The target is an amidase from Aeromonas.

Target sequence: MNEVKNVVLQVASKEVGKQEIPKGSNWGPHVQGYLAAVGIGFPAAWCAAFVYWVFKQAGLIGKIPKTGGVLKMWRDAPVSCRVTDPQPGDVFIMDYGKGLGHTGIIERVDGDKLYTIEGNTNSEGSREGYEVARRVRSKAKCLGFLRFW

Starting minibinder sequence: DEIEEEEKKLDPLEKRAFKLAKKAVLYFAKGDIKSFKKTRRQFFQYIKDNGLSEKQRIRLFRLMALLYEKYVLNN

A model of the two together, with the target as the first chain:
């Protein structure tokens, strides 16, 4: 069990620094790979696709919905996957309203702080999405958490 | 809506490419994968053949992402 979530985190960590080409395009060879994992063959928002791709590489796709949609992932996930006390390897869901959201993989929890690995974001702290990067997010600001391992 | 606002700012080459891009995303949303793949191929060939700049391609690709959000995620 512990080894399984470590594989998820190892896969995600290896992707840190991979970028859209060009930046701002929602495209490029790495992003194409993430989007293809969920059946999307054109430029699109890719944070949910990245999460699915990571679990696919880890061999853990039995519970995770195959979707590029953050809120669709939340709605379609088995209710048994929803957890209130997230752990490393869990997926966070943020709801931005109007059917839009953001998601990523939790690497470490420290009180309200979630240390994450995310696609379609940046390491600079801005709201622009163009790379796989580590971020710090507020646990209290999340809609919920999903455990697929 | 944001798509309509951004569409108005496109130059004539971009507007023609956008018609192909929108058609491709709509075929994808309907599940018509054959037409999607054909129209996607036409779109990429068009932007290559007409020498659309990196800036023009980024605008179009961002619009495709917005179309995905509107017609695939929020259908």
């Amino acid at each position: 069990m512990n080894e399984v979530k470590n594989v998820v985190l190892q896969v995600a960590s290896k992707e840190v620094g991979k970028q859209e080409i060009p930046k701002g395009s929602n495209w490029g060879p790495h992003v194409q790979g993430y989007l293809a994992a969920v059946g999307i063959g054109f430029p699109a928002a890719w944070c949910a696709a990245f999460v699915y791709w990571v679990f696919k590489q880890a061999g853990l796709i039995g519970k995770i919905p195959k979707t590029g949609g953050v809120l669709k992932m939340w709605r379609d996930a088995p209710v048994s996957c929803r957890v209130t006390d997230p752990q490393p390897g869990d997926v966070f869901i943020m709801d931005y309203g109007k059917g839009l959201g953001h998601t990523g993989i939790i690497e470490r929890v420290d009180g309200d702080k979630l240390y994450t690995i995310e696609g379609n974001t940046n390491s600079e702290g801005s709201r622009e999405g163009y790379e796989v990067a580590r971020r710090v997010r507020s646990k209290a600001k999340c809609l919920g958490f999903l455990r697929f391992w | 809506d944001e798509i309509e606002e951004e569409e108005k700012k496109l130059d004539p080459l971009e507007k023609r490419a956008f018609k192909l891009a929108k058609k491709a995303v709509l075929y994808f949303a309907k599940g018509d994968i054959k037409s999607f793949k054909k129209t996607r191929r036409q779109f990429f060939q068009y932007i290559k053949d007409n020498g659309l700049s990196e800036k023009q391609r980024i605008r179009l690709f961002r619009l495709m992402a917005l179309l995905y959000e509107k017609y695939v995620l929020n259908n």

All structures and binding effects described here are computed rather than measured.

With p.Glu54Tyr in the binder, predicted binding worsens. Glu54, in helix 4, rests against target Pro22, whereas the tyrosine design cannot be placed reliably on the target. An aromatic ring may be too bulky here. The starting design remains the baseline.

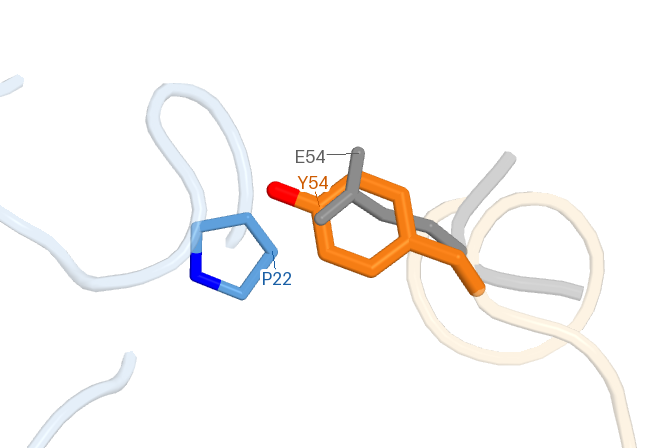
The p.Glu54Tyr swap beside target Pro22, with the old side chain gray, the new one orange and the target blue. Dashes in these pictures mark polar contacts in a single prediction; the text follows the consensus of the predictions, so the two can differ.

When p.Ala65Asp is introduced, the modelled complex is far weaker. Ala65, in helix 4, fits against target Asn26 and Ala44, and with aspartate no dependable binding arrangement emerges. A site suited to a methyl group probably cannot bury a larger, charged side chain.

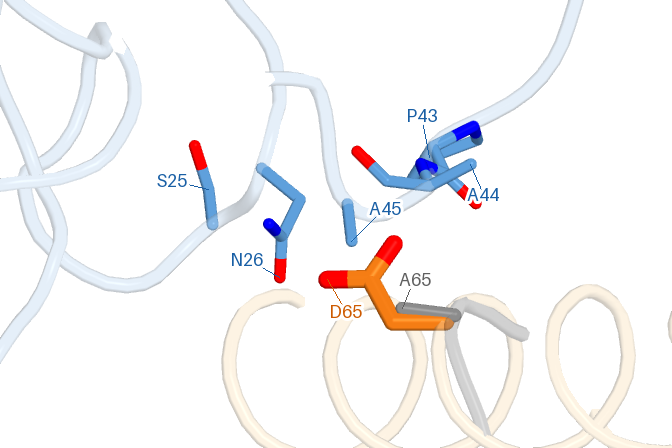
The p.Ala65Asp swap, overlaid on the earlier pose, near target Asn26 and Ala44.

Relative to the baseline, p.Ile58Val raises predicted affinity. This helix 4 position touches target Pro22 with either side chain, while binder Asn74 loses its hydrogen bond to the backbone of target Lys98. The smaller valine may fit more comfortably, though the contacts do not explain the gain. Val58 is carried forward.

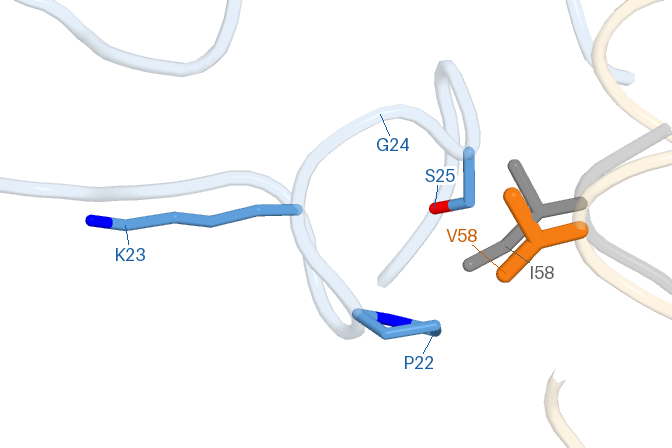
The p.Ile58Val swap beside target Pro22 through Ser25.

Predicted affinity for the p.Arg40Thr design goes down. Arginine reaches from helix 3 to hydrogen-bond with the backbone of target Gly41. Threonine only grazes Gly41 and its neighbour Phe42, presumably because it is too short. Binder Arg62 also loses contact with target Gly24.

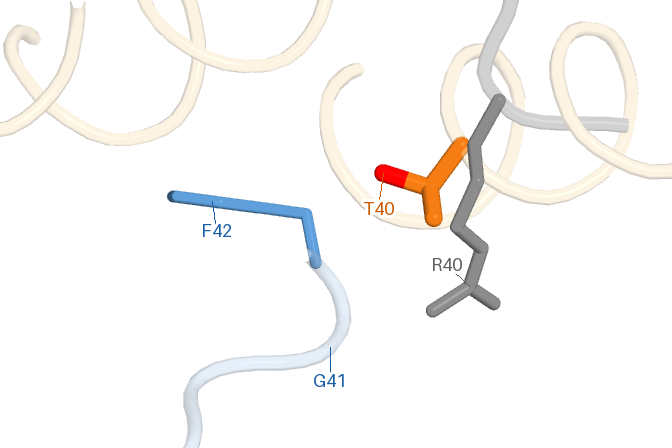
The p.Arg40Thr swap beside target Gly41 and Phe42.

Under p.Phe44Met and p.Phe61Ile together, computed binding is far worse. In the baseline, Phe44 in helix 3 meets target Trp27, and Phe61 in helix 4 lies against target Ser25, Trp27 and Pro43. Without these rings, the binder's placement becomes uncertain. Aromatic faces generally pair well with tryptophan and proline, but neither swap can be blamed alone.

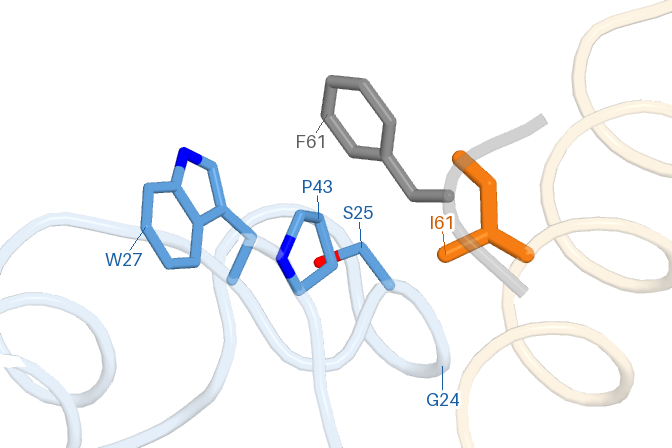
The p.Phe61Ile swap near target Ser25, Trp27 and Pro43.

With p.Arg40Gln and p.Glu54Phe in the binder, predicted binding worsens sharply. The original arginine bonds to target Gly41 and the glutamate touches target Pro22, but the new design has no trustworthy docked structure. Shortening position 40 and placing a ring at 54 each echo an earlier setback, so both may contribute.

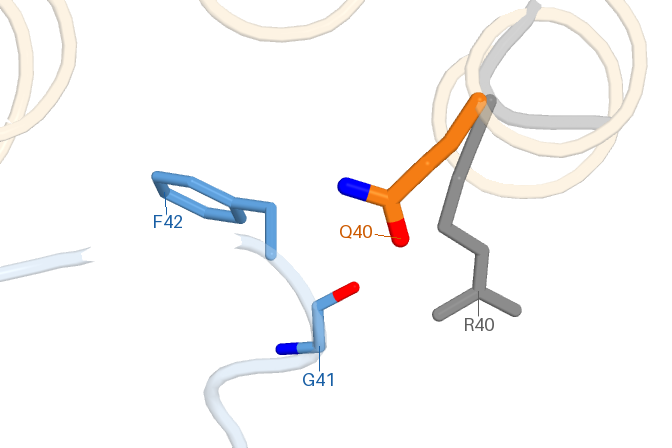
The p.Arg40Gln swap, overlaid on the earlier pose, near target Gly41 and Phe42.

When p.Arg62Tyr is introduced, the modelled complex is much weaker. Arg62, in helix 4, lies against target Gly24, and tyrosine leaves the binding geometry unresolved. Glycine offers mostly backbone, which a flexible arginine may follow more easily than a rigid ring.

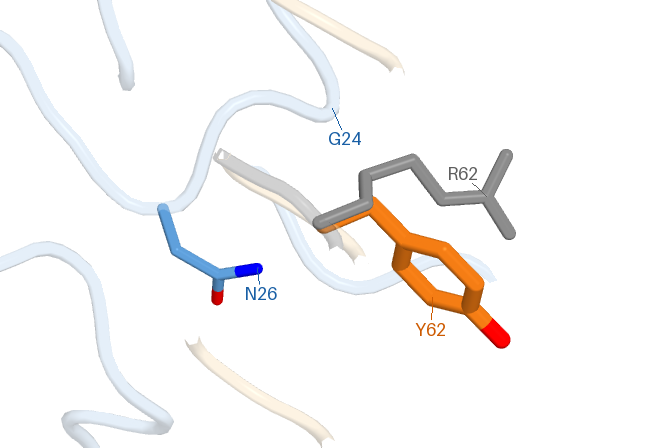
The p.Arg62Tyr swap beside target Gly24 and Asn26.

Against the baseline, p.Phe28Trp greatly lowers predicted affinity. Phe28, in helix 2, makes hydrophobic contact with target Ile40 and Phe42. The tryptophan design finds no convincing fit, suggesting that a fused double ring exceeds the space available.

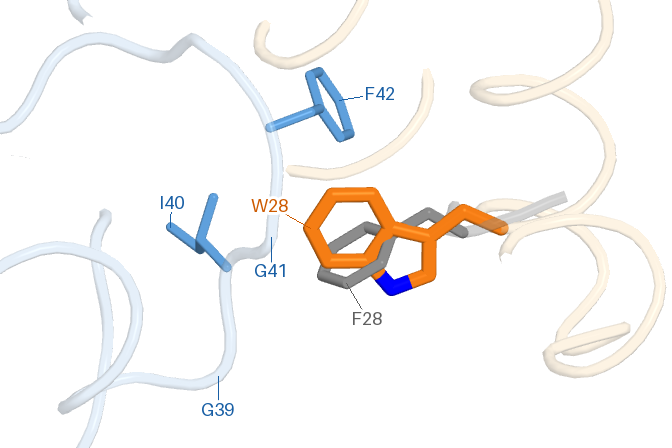
The p.Phe28Trp swap beside target Gly39 through Phe42.

Predicted affinity for the design carrying p.Phe36Tyr and p.Phe61Tyr goes up substantially. In helix 3, Phe36 touches target Gly41 and Phe42. Tyr36 keeps the Phe42 contact and hydrogen-bonds to the Gly41 backbone, while binder Arg40 gives up its own bond there and simply rests against the glycine. Tyr61 retains the contacts with target Ser25, Trp27 and Pro43, and binder Arg62 leaves target Gly24. The new hydrogen bond is a plausible source of the gain, but the two swaps cannot be separated. Both join the baseline.

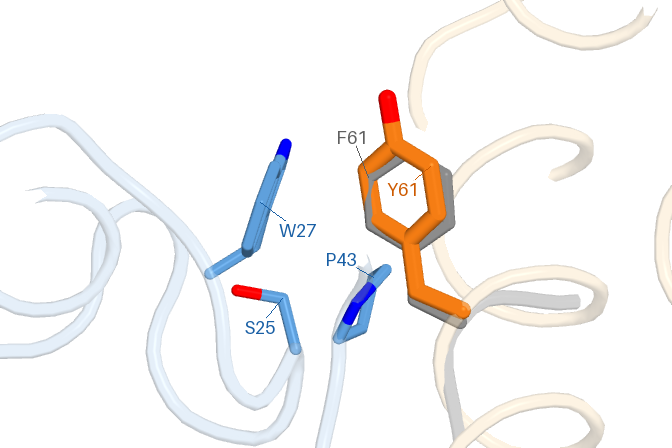
The p.Phe61Tyr swap near target Ser25, Trp27 and Pro43.

Under p.Phe28Tyr and p.Asn74Gln, computed binding is better. Tyr28 preserves the ring contacts with target Ile40 and Phe42. At the end of helix 4, Asn74 only brushes target Lys98 and Gly99, whereas Gln74 hydrogen-bonds to the Lys98 backbone and leans on target Leu100. Glutamine's extra methylene may supply the reach, although the tyrosine could also contribute. Both swaps are kept.

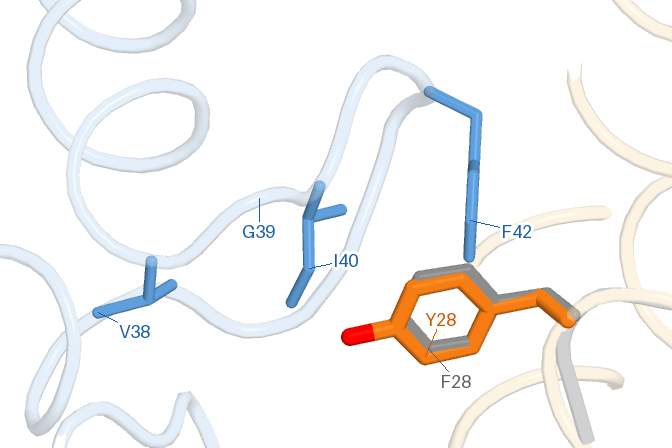
The p.Phe28Tyr swap near target Val38, Gly39, Ile40 and Phe42.

With p.Glu54Val in the binder, predicted binding holds about steady. Valine makes only glancing contact with target Pro22, where glutamate sits more closely. Neither that contact nor the negative charge appears to matter much. The baseline keeps Glu54.

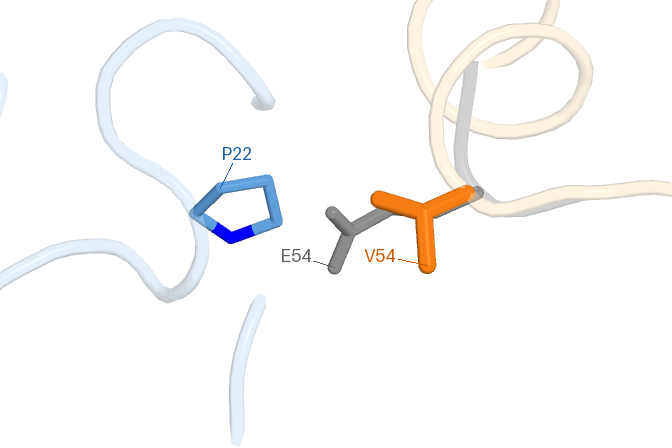
The p.Glu54Val swap beside target Pro22.

When p.Glu54Ile is introduced, the modelled complex is about as tight as before. Isoleucine likewise skims target Pro22, and binder Val58 gains a contact with target Ser25. Position 54 seems to accept branched aliphatic residues more readily than aromatic ones. The baseline is unchanged.

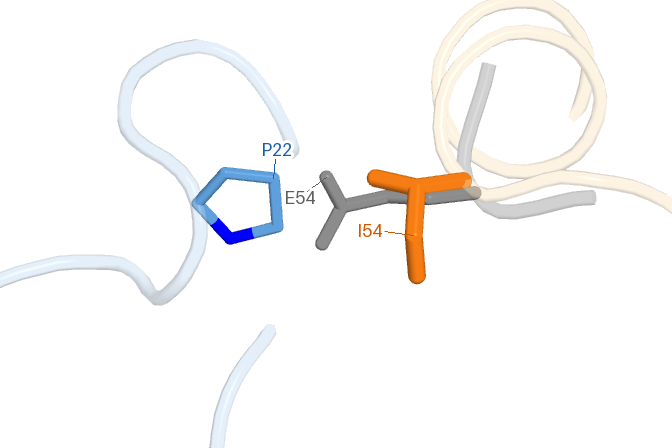
The p.Glu54Ile swap beside target Pro22.

Relative to the baseline, p.Met64Val steeply lowers predicted affinity. Both side chains touch target Phe42 and Pro43 from helix 4, but the surroundings change. Binder Tyr28 loses target Ile40 and Phe42, and binder Tyr36 loses its bond to target Gly41, while binder Ala21, Ala24 and Arg40 now meet Phe42. Replacing the long, flexible methionine apparently reorganizes the fit around this target ring, and the new contacts do not compensate.

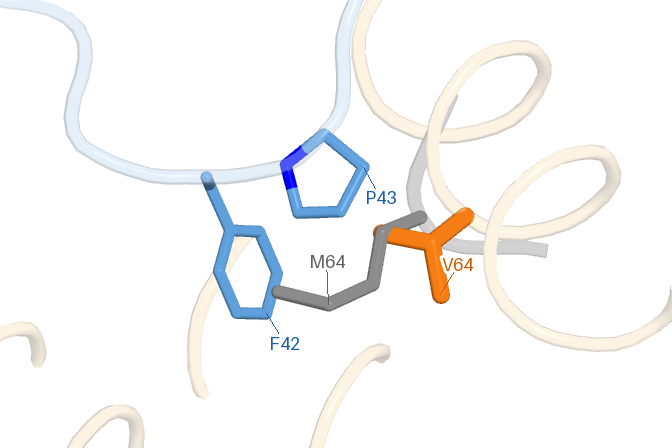
The p.Met64Val swap beside target Phe42 and Pro43.

Predicted affinity for the p.Tyr61Leu design drops a long way. Leucine still reaches target Ser25, Trp27 and Pro43, and binder Glu54 loses its seemingly dispensable contact with target Pro22. The contacts alone thus explain little. A flat ring probably matches this surface better than a branched chain, consistent with the earlier design containing Ile61.

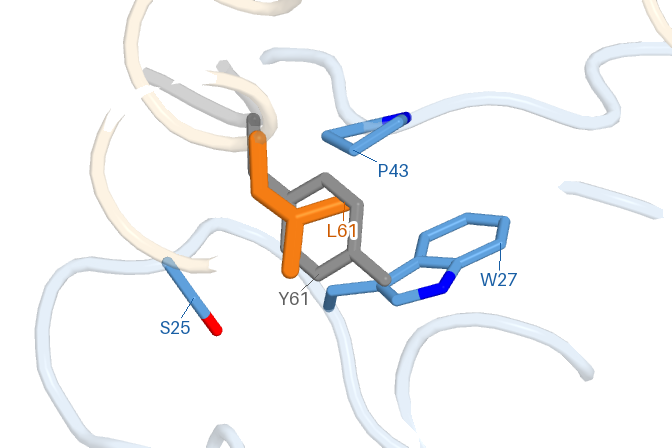
The p.Tyr61Leu swap near target Ser25, Trp27 and Pro43.

Under p.Arg62Gly and p.Gln74Arg, computed binding is worse. In the current baseline, Arg62 hydrogen-bonds to the backbone of target Gly24, whereas Gly62 makes no lasting contact. Arg74 keeps glutamine's contact with target Leu100 but not its bond to target Lys98. Binder Ala65 also loses its contact with target Asn26 and its backbone bond to target Pro43. The missing hydrogen bonds likely matter, though each swap's share is unknown.

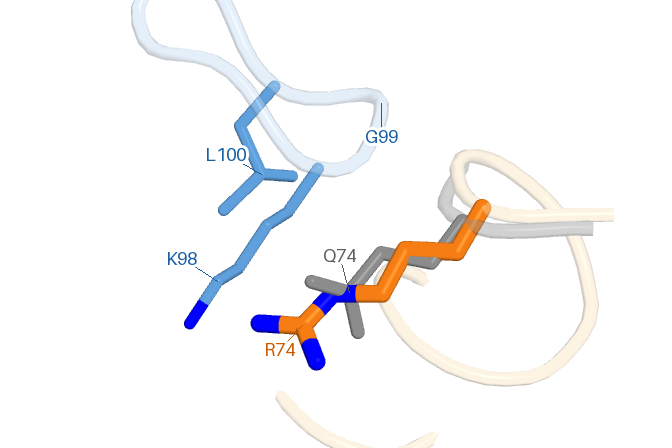
The p.Gln74Arg swap beside target Lys98, Gly99 and Leu100.

With p.Met64Pro and p.Ala65Gly in the binder, predicted binding worsens. Pro64 still meets target Phe42 and Pro43, and Gly65 keeps the backbone bond to Pro43 but lacks alanine's contacts with target Asn26 and Ala44. Further along the helix, Tyr68 parts from target Ala44, and binder Glu69 and Leu73 from target Leu100. Gains elsewhere, including a bond from binder Tyr28 to the backbone of target Gly39, do not make up the difference. Proline and glycine both tend to destabilize helices, so either may disturb helix 4.

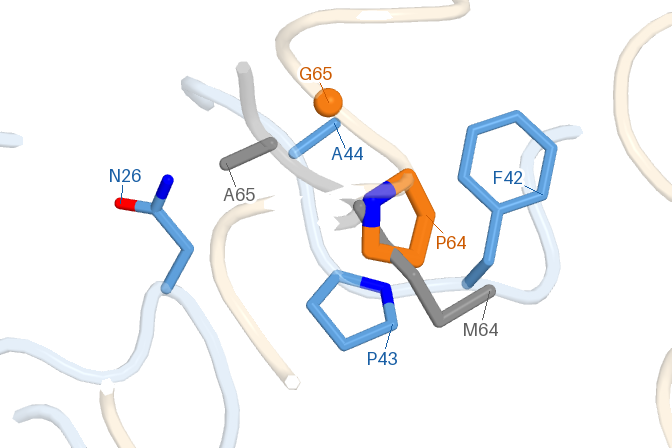
The p.Met64Pro and p.Ala65Gly swaps near target Asn26, Phe42, Pro43 and Ala44.

When p.Ala65Tyr and p.Tyr68Lys are introduced, the modelled complex is far weaker. The baseline's Tyr68 spans target Ile40, Phe42 and Ala44 and hydrogen-bonds to the backbone of target Gly68. The new design has no reliable placement. Crowding where Ala65 meets target Asn26 and Ala44, trading the Tyr68 ring for a charge, or both could be responsible.

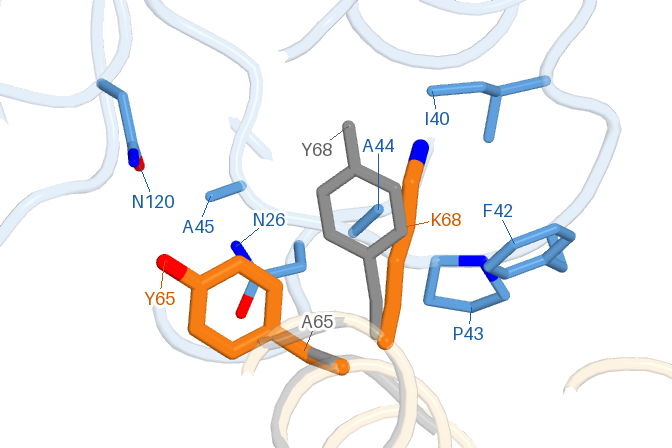
The p.Ala65Tyr and p.Tyr68Lys swaps, overlaid on the earlier pose, near target Asn26, Ile40, Phe42 and Ala44.

Against the baseline, p.Ala65Met greatly lowers predicted affinity. Methionine still touches target Asn26 and Ala44, but the backbone-to-backbone hydrogen bond with target Pro43 disappears. A larger side chain probably holds the two main chains apart, which would also fit the aspartate and tyrosine designs at this position.

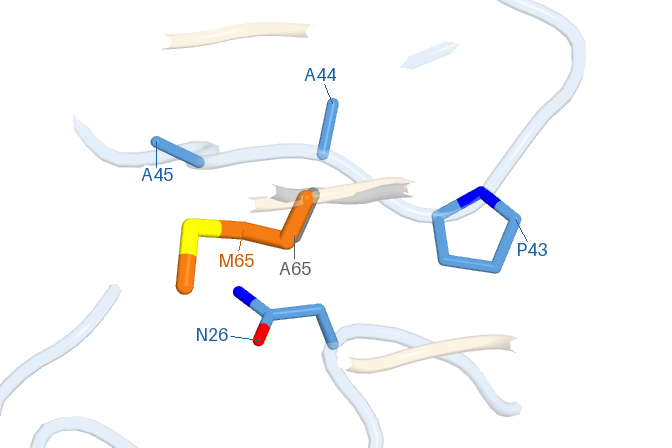
The p.Ala65Met swap near target Asn26, Pro43, Ala44 and Ala45.

The best design combines p.Phe28Tyr, p.Phe36Tyr, p.Ile58Val, p.Phe61Tyr and p.Asn74Gln. It is predicted to bind far better than the starting design, and its interface is modelled with confidence.

Final sequence: DEIEEEEKKLDPLEKRAFKLAKKAVLYYAKGDIKSYKKTRRQFFQYIKDNGLSEKQRVRLYRLMALLYEKYVLQN

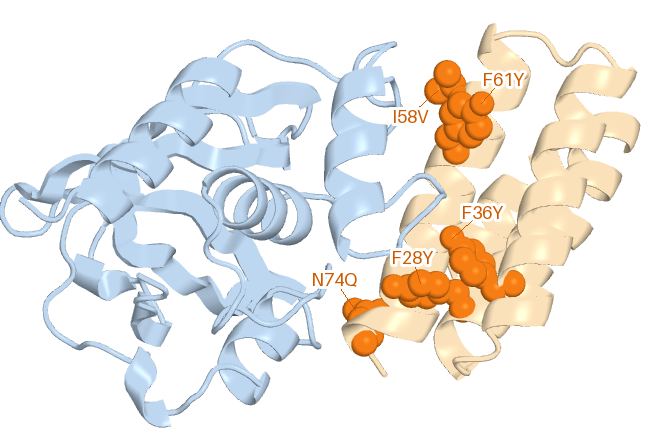
The whole final complex, with the target pale blue, the binder pale orange and side chains that differ from the start as orange spheres.

The predictions favor a binder that surrounds target Phe42 with Val25, Tyr28, Tyr36, Met64 and Tyr68, and meets target Trp27 with the rings of Phe44 and Tyr61. They also favor hydrogen bonds to the target's backbone: binder Tyr36, Arg62, Tyr68 and Gln74 reach target Gly41, Gly24, Gly68 and Lys98, respectively. Binder position 65 does best as alanine, apparently small enough to let the main chains bond. Elsewhere on the binder, valine is preferred to isoleucine at 58 and arginine to threonine at 40, while 54 accepts glutamate, valine or isoleucine.

The same predictions advise against anything larger than alanine at binder position 65, tryptophan at 28, aromatic rings at 54, tyrosine at 62, branched aliphatic side chains at 61 or 64, and paired helix-breaking residues at 64 and 65.